Scientist: The target is the phenol 2-monooxygenase P0 subunit from Burkholderiales.

Target sequence: MISPSATTGDALPDVDVTRKFVSRVERHDDGLVSFEFAIGWPELSVDLLLPEPAFMAFCDRHQVTRLEN

Starting nanobody, numbered sequentially: EVQLVESGGGLVQPGGSLRLSCAASGSIGRILIQAWYRQAPGKGRELVAGITNSGTTKYADSVKGRFTISRDNAKNTLYLQMNSLRPEDTAVYYCAFIIFDEAVGDADDYWGQGTLVTVSS

Folding the sequences together gives this model.
């Protein structure tokens, strides 16, 4: 008999399908930061633009996963 | 404050169809992302479908070709058309909106209370 011994590979830490992602971060000369923001799946993304302090607070508050640069 | 209310759940036989709705009310800022989640008894929550403000959609593999996400921006209402329903689709379905709050200058997520879908032979 084959025992089901499947181990969920991406279980560390807890898988959270509401995880928020930030990617394509670009800092501009006027102090604004443009970036992509997504929830659950990286493909569910929107473009946002925030001042640098607000961007840093946004990322900290939402505990985002940075996908690139 | 934003409130989301789901409706359209119910009991349906395998192979049947249901259409879920999620209406947003209150001081609604700029809606960025809208999604349907579900949680079956004894299981973790899963992301079913999502749509962005630009119209990009994405579906879980388990529902592709059977479920369609759509919305009416004038009514701040999100829809999920569920066709060819199976017993494994039985779950509480939740909608979620990610809304940019102009007063705070930040985005936040809002959740409904859920609507039960039961697919029973």
């Amino acid at each position: 008999m084959i025992s089901p011994s499947a181990t969920t590979g991406d279980a560390l830490p807890d898988v959270d399908v509401t995880r928020k992602f930030v990617s394509r971060v670009e800092r501009h000369d006027d102090g604004l930061v443009s970036f992509e923001f997504a929830i659950g799946w990286p493909e569910l993304s929107v473009d946002l633009l925030l001042p640098e302090p607000a961007f840093m607070a946004f990322c900290d508050r939402h505990q985002v996963t940075r996908l690139e640069n | 404050e934003v409130q989301l209310v789901e409706s359209g759940g119910g009991l349906v036989q395998p192979g049947g169809s249901l259409r879920l709705s999620c209406a947003a009310s209150g001081s609604i800022g700029r809606i960025l992302i809208q999604a349907w989640y579900r949680q079956a008894p004894g299981k973790g929550r899963e992301l079913v479908a999502g749509i962005t403000n630009s119209g990009t959609t994405k579906y879980a593999d388990s529902v592709k070709g059977r479920f369609t996400i759509s919305r009416d921006n004038a009514k701040n209402t999100l829809y999920l058309q569920m066709n060819s329903l199976r017993p494994e689709d039985t779950a509480v379905y939740y909608c979620a909106f990610i809304i940019f709050d102009e007063a705070v200058g930040d985005a936040d997520d809002y959740w409904g209370q859920g609507t039960l879908v039961t697919v029973s032979s």

Colleague: All structures and outcomes here are computed rather than measured, with each effect reflecting how a predicted interface is rated.

Scientist: What does Q34M do in the binder's CDR1?

Colleague: Q34 has no lasting contact with the target, and the mutant ranks about the same. Methionine finds no partner either, which probably explains the indifference. The starting design remains the current lead.

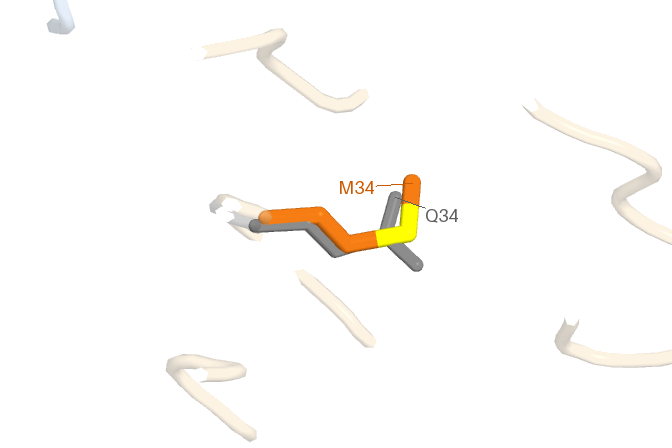
Q34M, with the old side chain gray and the new one orange; target residues, blue in close-ups, are too distant to appear. In every panel, a dashed line is a polar contact in that particular model; only those that persist from model to model count as bonds in the text.

Scientist: Next door, binder I33 rests against target A38, I39, L44 and V46. What about I33F?

Colleague: It is predicted to bind more weakly. Phenylalanine keeps only L44, while binder Y37 loses target T18 and binder A60 loses target W41. The ring seems to fit this hydrophobic patch less well than branched isoleucine.

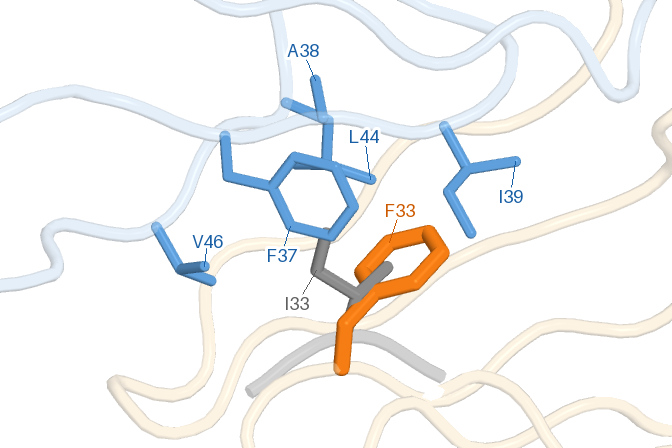
I33F beside target F37, A38, I39, L44 and V46.

Scientist: And K58N together with Y59M, in CDR2?

Colleague: Binder K58 lies against target W41 and E43, and binder Y59 only grazes W41. Predicted affinity is lower. N58 keeps W41 but loses E43, and M59 stays marginal. Asparagine's shorter reach may be responsible, though the two replacements aren't separated.

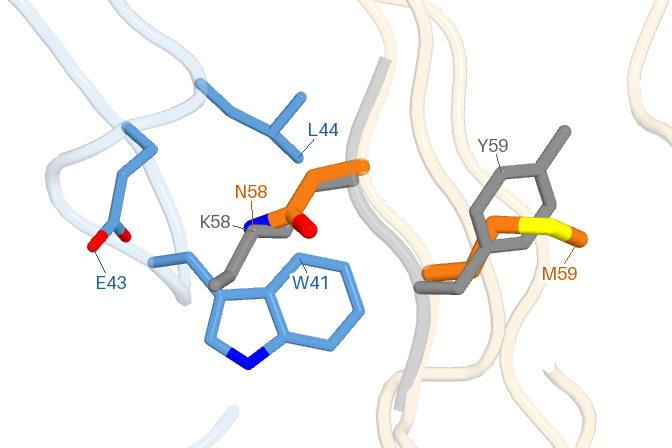
K58N and Y59M with target W41, E43 and L44.

Scientist: In CDR3, D106 forms a salt bridge with target R61 and a hydrogen bond with target H62, which also bonds to the binder's A107 backbone. What happens with D106F plus A107M?

Colleague: The mutant ranks lower. F106 merely leans on R61. M107 keeps the backbone bond and contacts target K20, F37, F58 and H62, but binder D109 loses its salt bridge to K20. The added packing probably cannot repay the lost polar interactions, although neither replacement can be blamed alone.

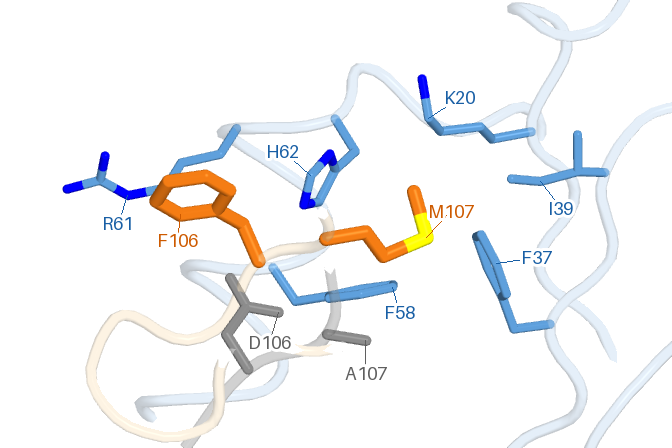
D106F and A107M among target K20, F37, F58, R61 and H62.

Scientist: Binder G50, in CDR2, just brushes target W41 and L44. How does G50Y fare?

Colleague: It is predicted to bind far more weakly. No reliable binding arrangement emerges, so I can't describe new contacts. There is probably no room for a ring here.

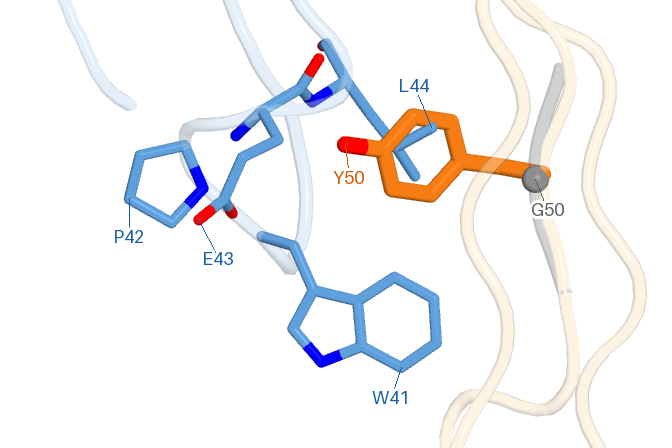
G50Y laid onto the earlier design's pose, near target W41, P42, E43 and L44.

Scientist: Back at binder I33, with its patch of target A38, I39, L44 and V46, what does I33Y do?

Colleague: That replacement is predicted to be harmful. Tyrosine retains only L44. A little packing appears elsewhere, but the framework loses the same contacts as with phenylalanine, and binder D106 loses its bond to target H62. Both rings appear to unsettle the wider interface.

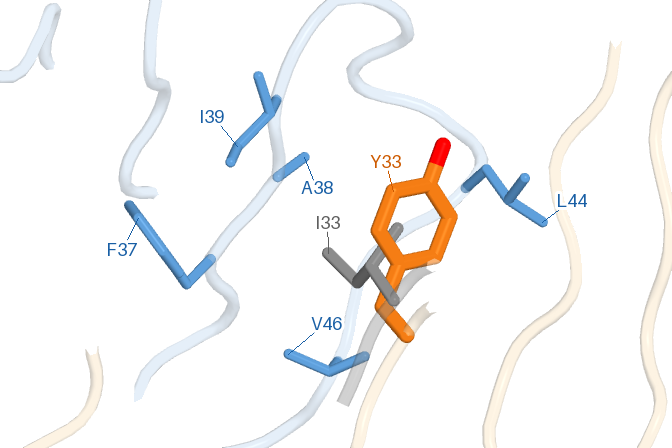
I33Y beside target F37, A38, I39, L44 and V46.

Scientist: CDR3 residue F100 sits against target L50. What about F100D?

Colleague: Predicted affinity is lower. Aspartate makes no persistent contact, presumably because a short, charged side chain is a poor partner for leucine.

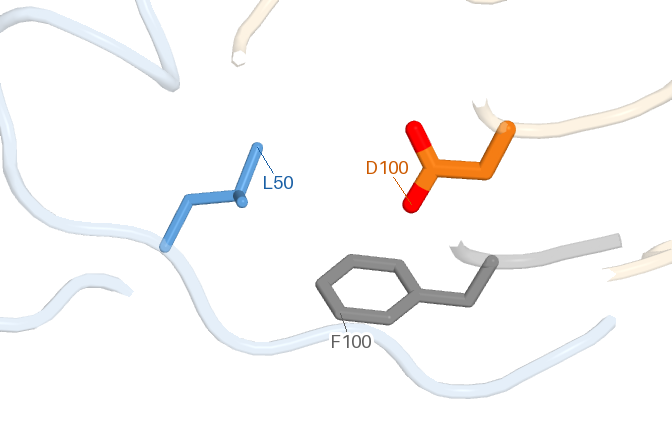
F100D next to target L50.

Scientist: And E102D, at a CDR3 position with no stable target contact?

Colleague: It is predicted to bind more tightly and becomes the current lead. D102 has no stable contact either, so the contacts don't explain the gain.

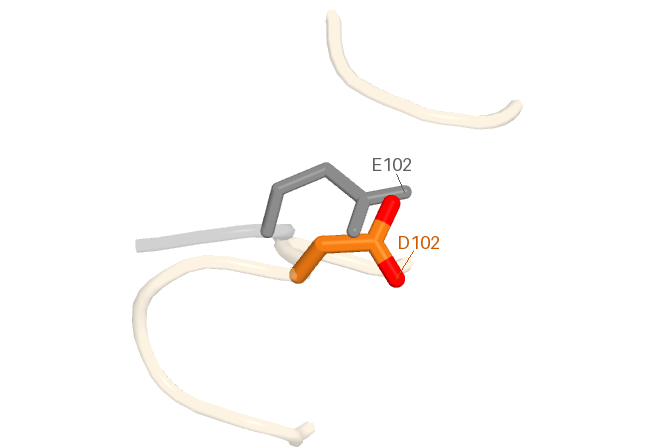
E102D, with no target residue near enough to draw.

Scientist: With D102 carried forward, what does G50N do where the glycine skims target W41 and L44?

Colleague: The mutant ranks far lower. Yet asparagine contacts both residues and hydrogen-bonds to the backbone of target I39, while binder T56 reaches L44. Fitting a side chain here may cost more than those contacts return.

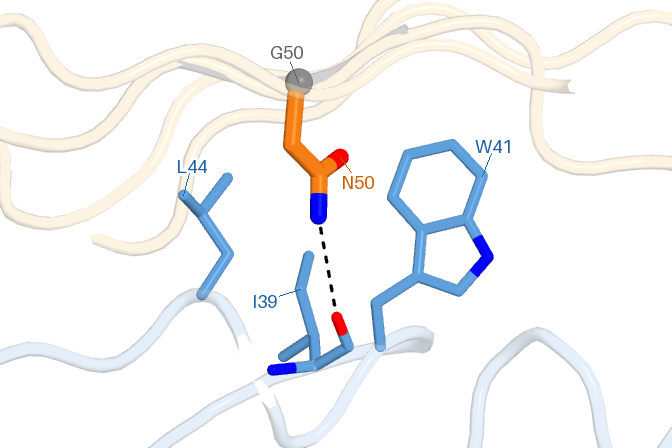
G50N, with the old binder laid onto the new pose, near target I39, W41 and L44.

Scientist: In the current lead, K58 runs along target W41, E43 and L44. How about K58H?

Colleague: It is predicted to be harmless, with no clear gain, so lysine stays. Histidine keeps all three partners and adds a hydrogen bond to the E43 backbone. Covering this surface may matter more than carrying a full positive charge.

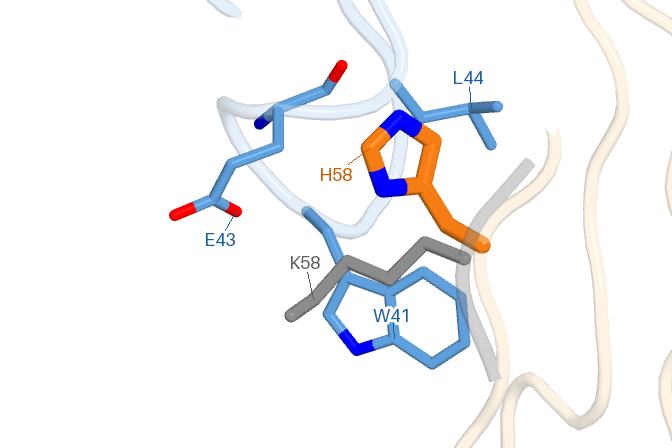
K58H with target W41, E43 and L44.

Scientist: Binder A107 now bonds through its backbone to target R61 and H62. What does A107L do?

Colleague: Predicted affinity is essentially unchanged, and leucine isn't kept. It nestles against target K20, F37, F58 and H62, but the backbone bonds disappear, as does the bridge from binder D109 to K20. The gains and losses seem to cancel.

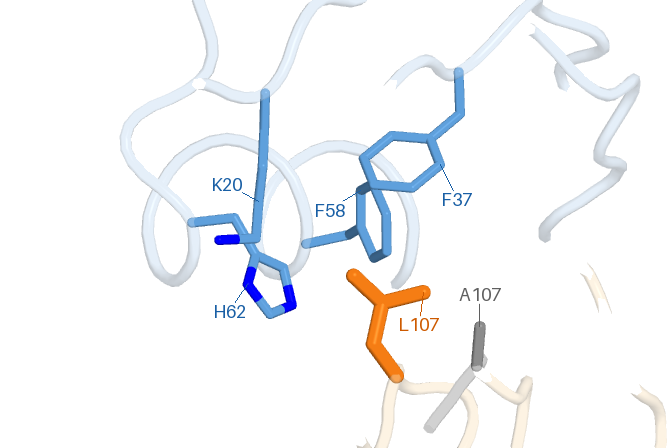
A107L among target K20, F37, F58 and H62.

Scientist: What about G50A, adding a methyl where the binder lightly touches target W41 and L44?

Colleague: It is predicted to bind far more weakly. Alanine contacts W41 and binder K58 gains a salt bridge to target E43, while binder A60 loses W41. With three different side chains all so costly, I infer that this site needs glycine's tiny size or backbone freedom.

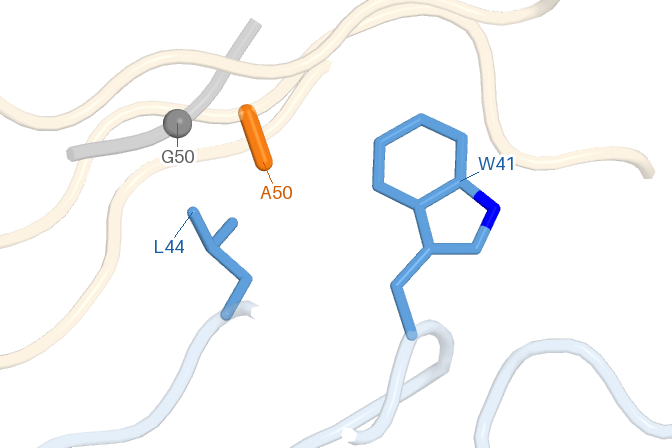
G50A near target W41 and L44.

Scientist: And A107S, at the binder alanine whose backbone bonds to target R61 and H62?

Colleague: This is predicted to be helpful, and S107 joins D102 in the current lead. Serine keeps only the backbone bond to R61, so the contacts offer no explanation. A small polar side chain might suit the loop's shape or exposure to water.

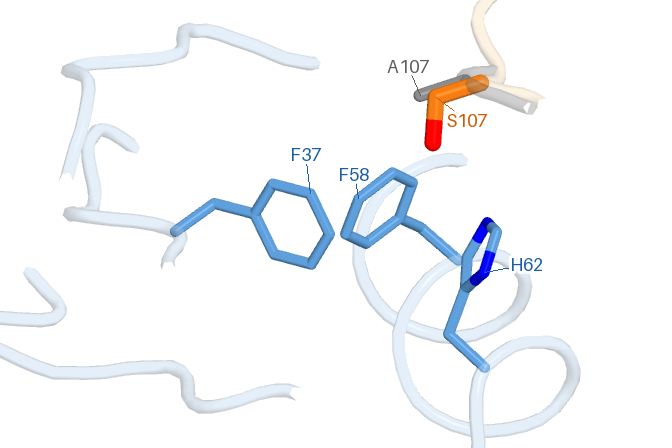
A107S near target F37, F58 and H62.

Scientist: From that serine, with its backbone bond to target R61, what does S107G give?

Colleague: The mutant ranks lower, so serine stays. Glycine bonds to both R61 and H62 on the target, and binder F100 gains target F58, so the contacts don't account for the drop. Perhaps a more flexible loop is costlier to hold in place.

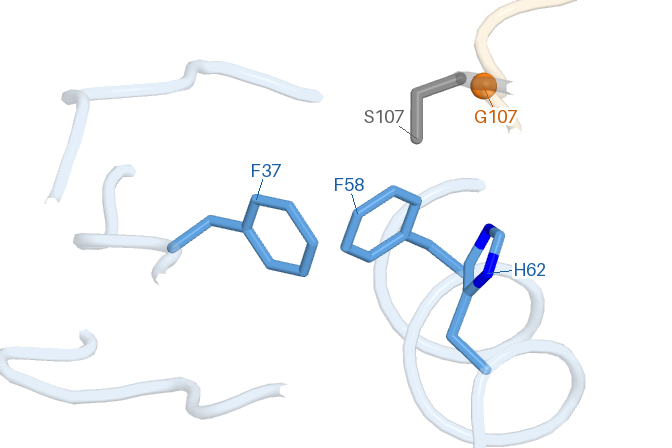
S107G near target F37, F58 and H62.

Scientist: Binder N53 grazes target V46, and binder D108 forms a salt bridge with target R61. What about N53L with D108N?

Colleague: The pair ranks level with the current lead and isn't adopted. L53 still only skims V46, N108 has no lasting contact, and binder I33 loses V46. That bridge may be dispensable, perhaps because binder D106 also pairs with R61, though the replacements could be offsetting each other.

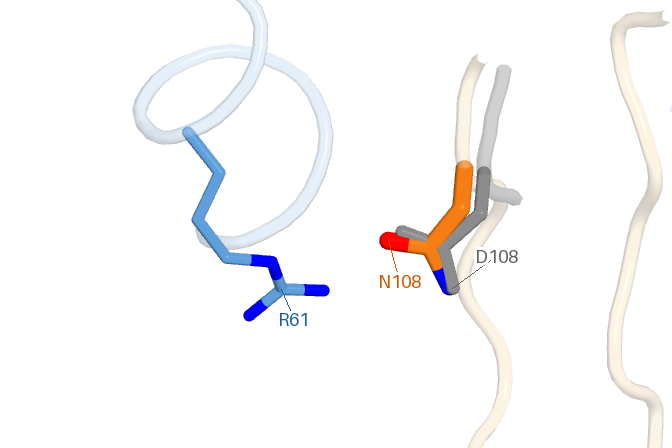
D108N beside target R61.

Scientist: In CDR3, I98 contacts target I39, and G105 hardly reaches target L50. How does I98T with G105Q do?

Colleague: Predicted affinity is higher, and both are carried forward. T98 still meets I39, Q105 lies against target P51 and A54, and binder N53 settles onto target V46. Glutamine's reach plausibly widens the interface, but neither replacement appears alone, so the credit can't be assigned.

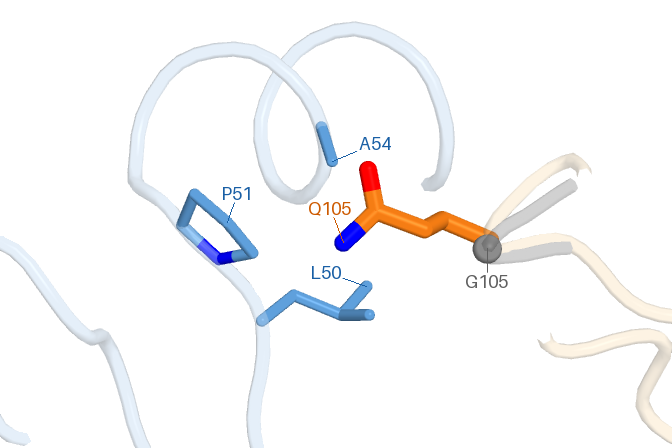
G105Q with target L50, P51 and A54.

Scientist: Which design is best overall?

Colleague: The one carrying I98T, E102D, G105Q and A107S, all in CDR3. It ranks far higher than the start, and its interface is predicted with confidence.

Final sequence: EVQLVESGGGLVQPGGSLRLSCAASGSIGRILIQAWYRQAPGKGRELVAGITNSGTTKYADSVKGRFTISRDNAKNTLYLQMNSLRPEDTAVYYCAFTIFDDAVQDSDDYWGQGTLVTVSS

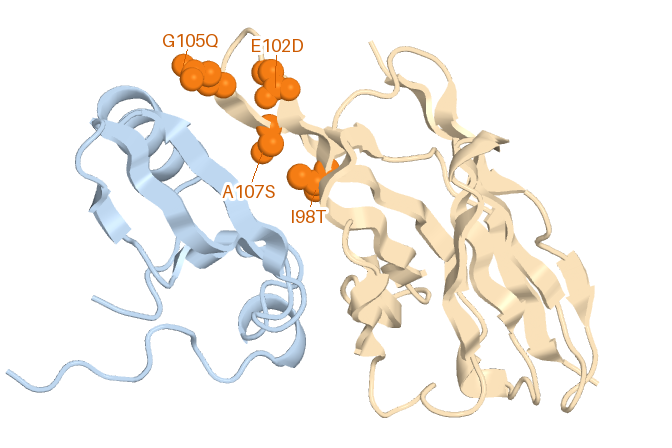
The final complex, with the target pale blue, the binder pale orange and side chains that differ from the start as orange spheres.

Scientist: So what does this target want from a binder?

Colleague: The predictions favor well-fitting nonpolar side chains against the target's strands: binder L32 on V46 and L48, binder I33 on I39 and V46, and binder F100 on L48 and L50. Framework residues Y37, R45, L47, A60 and W111 cover the target's loops around V17, T18 and W41, though none is varied here. In CDR2, glycine is strongly favored at 50, with lysine or histidine at 58 spanning target W41, E43 and L44.

In CDR3, the favored design pairs aspartates 106 and 108 with target R61, and aspartate 109 with target K20, although 108 may be expendable. It also has aspartate at 102, serine at 107, and threonine at 98 together with glutamine at 105.

The predictions argue against adding a side chain at binder position 50, aromatic rings at 33, aspartate at 100 and glycine in place of serine at 107. They also show no benefit from trading CDR3's polar bonds for hydrophobic bulk, even when the contacts multiply.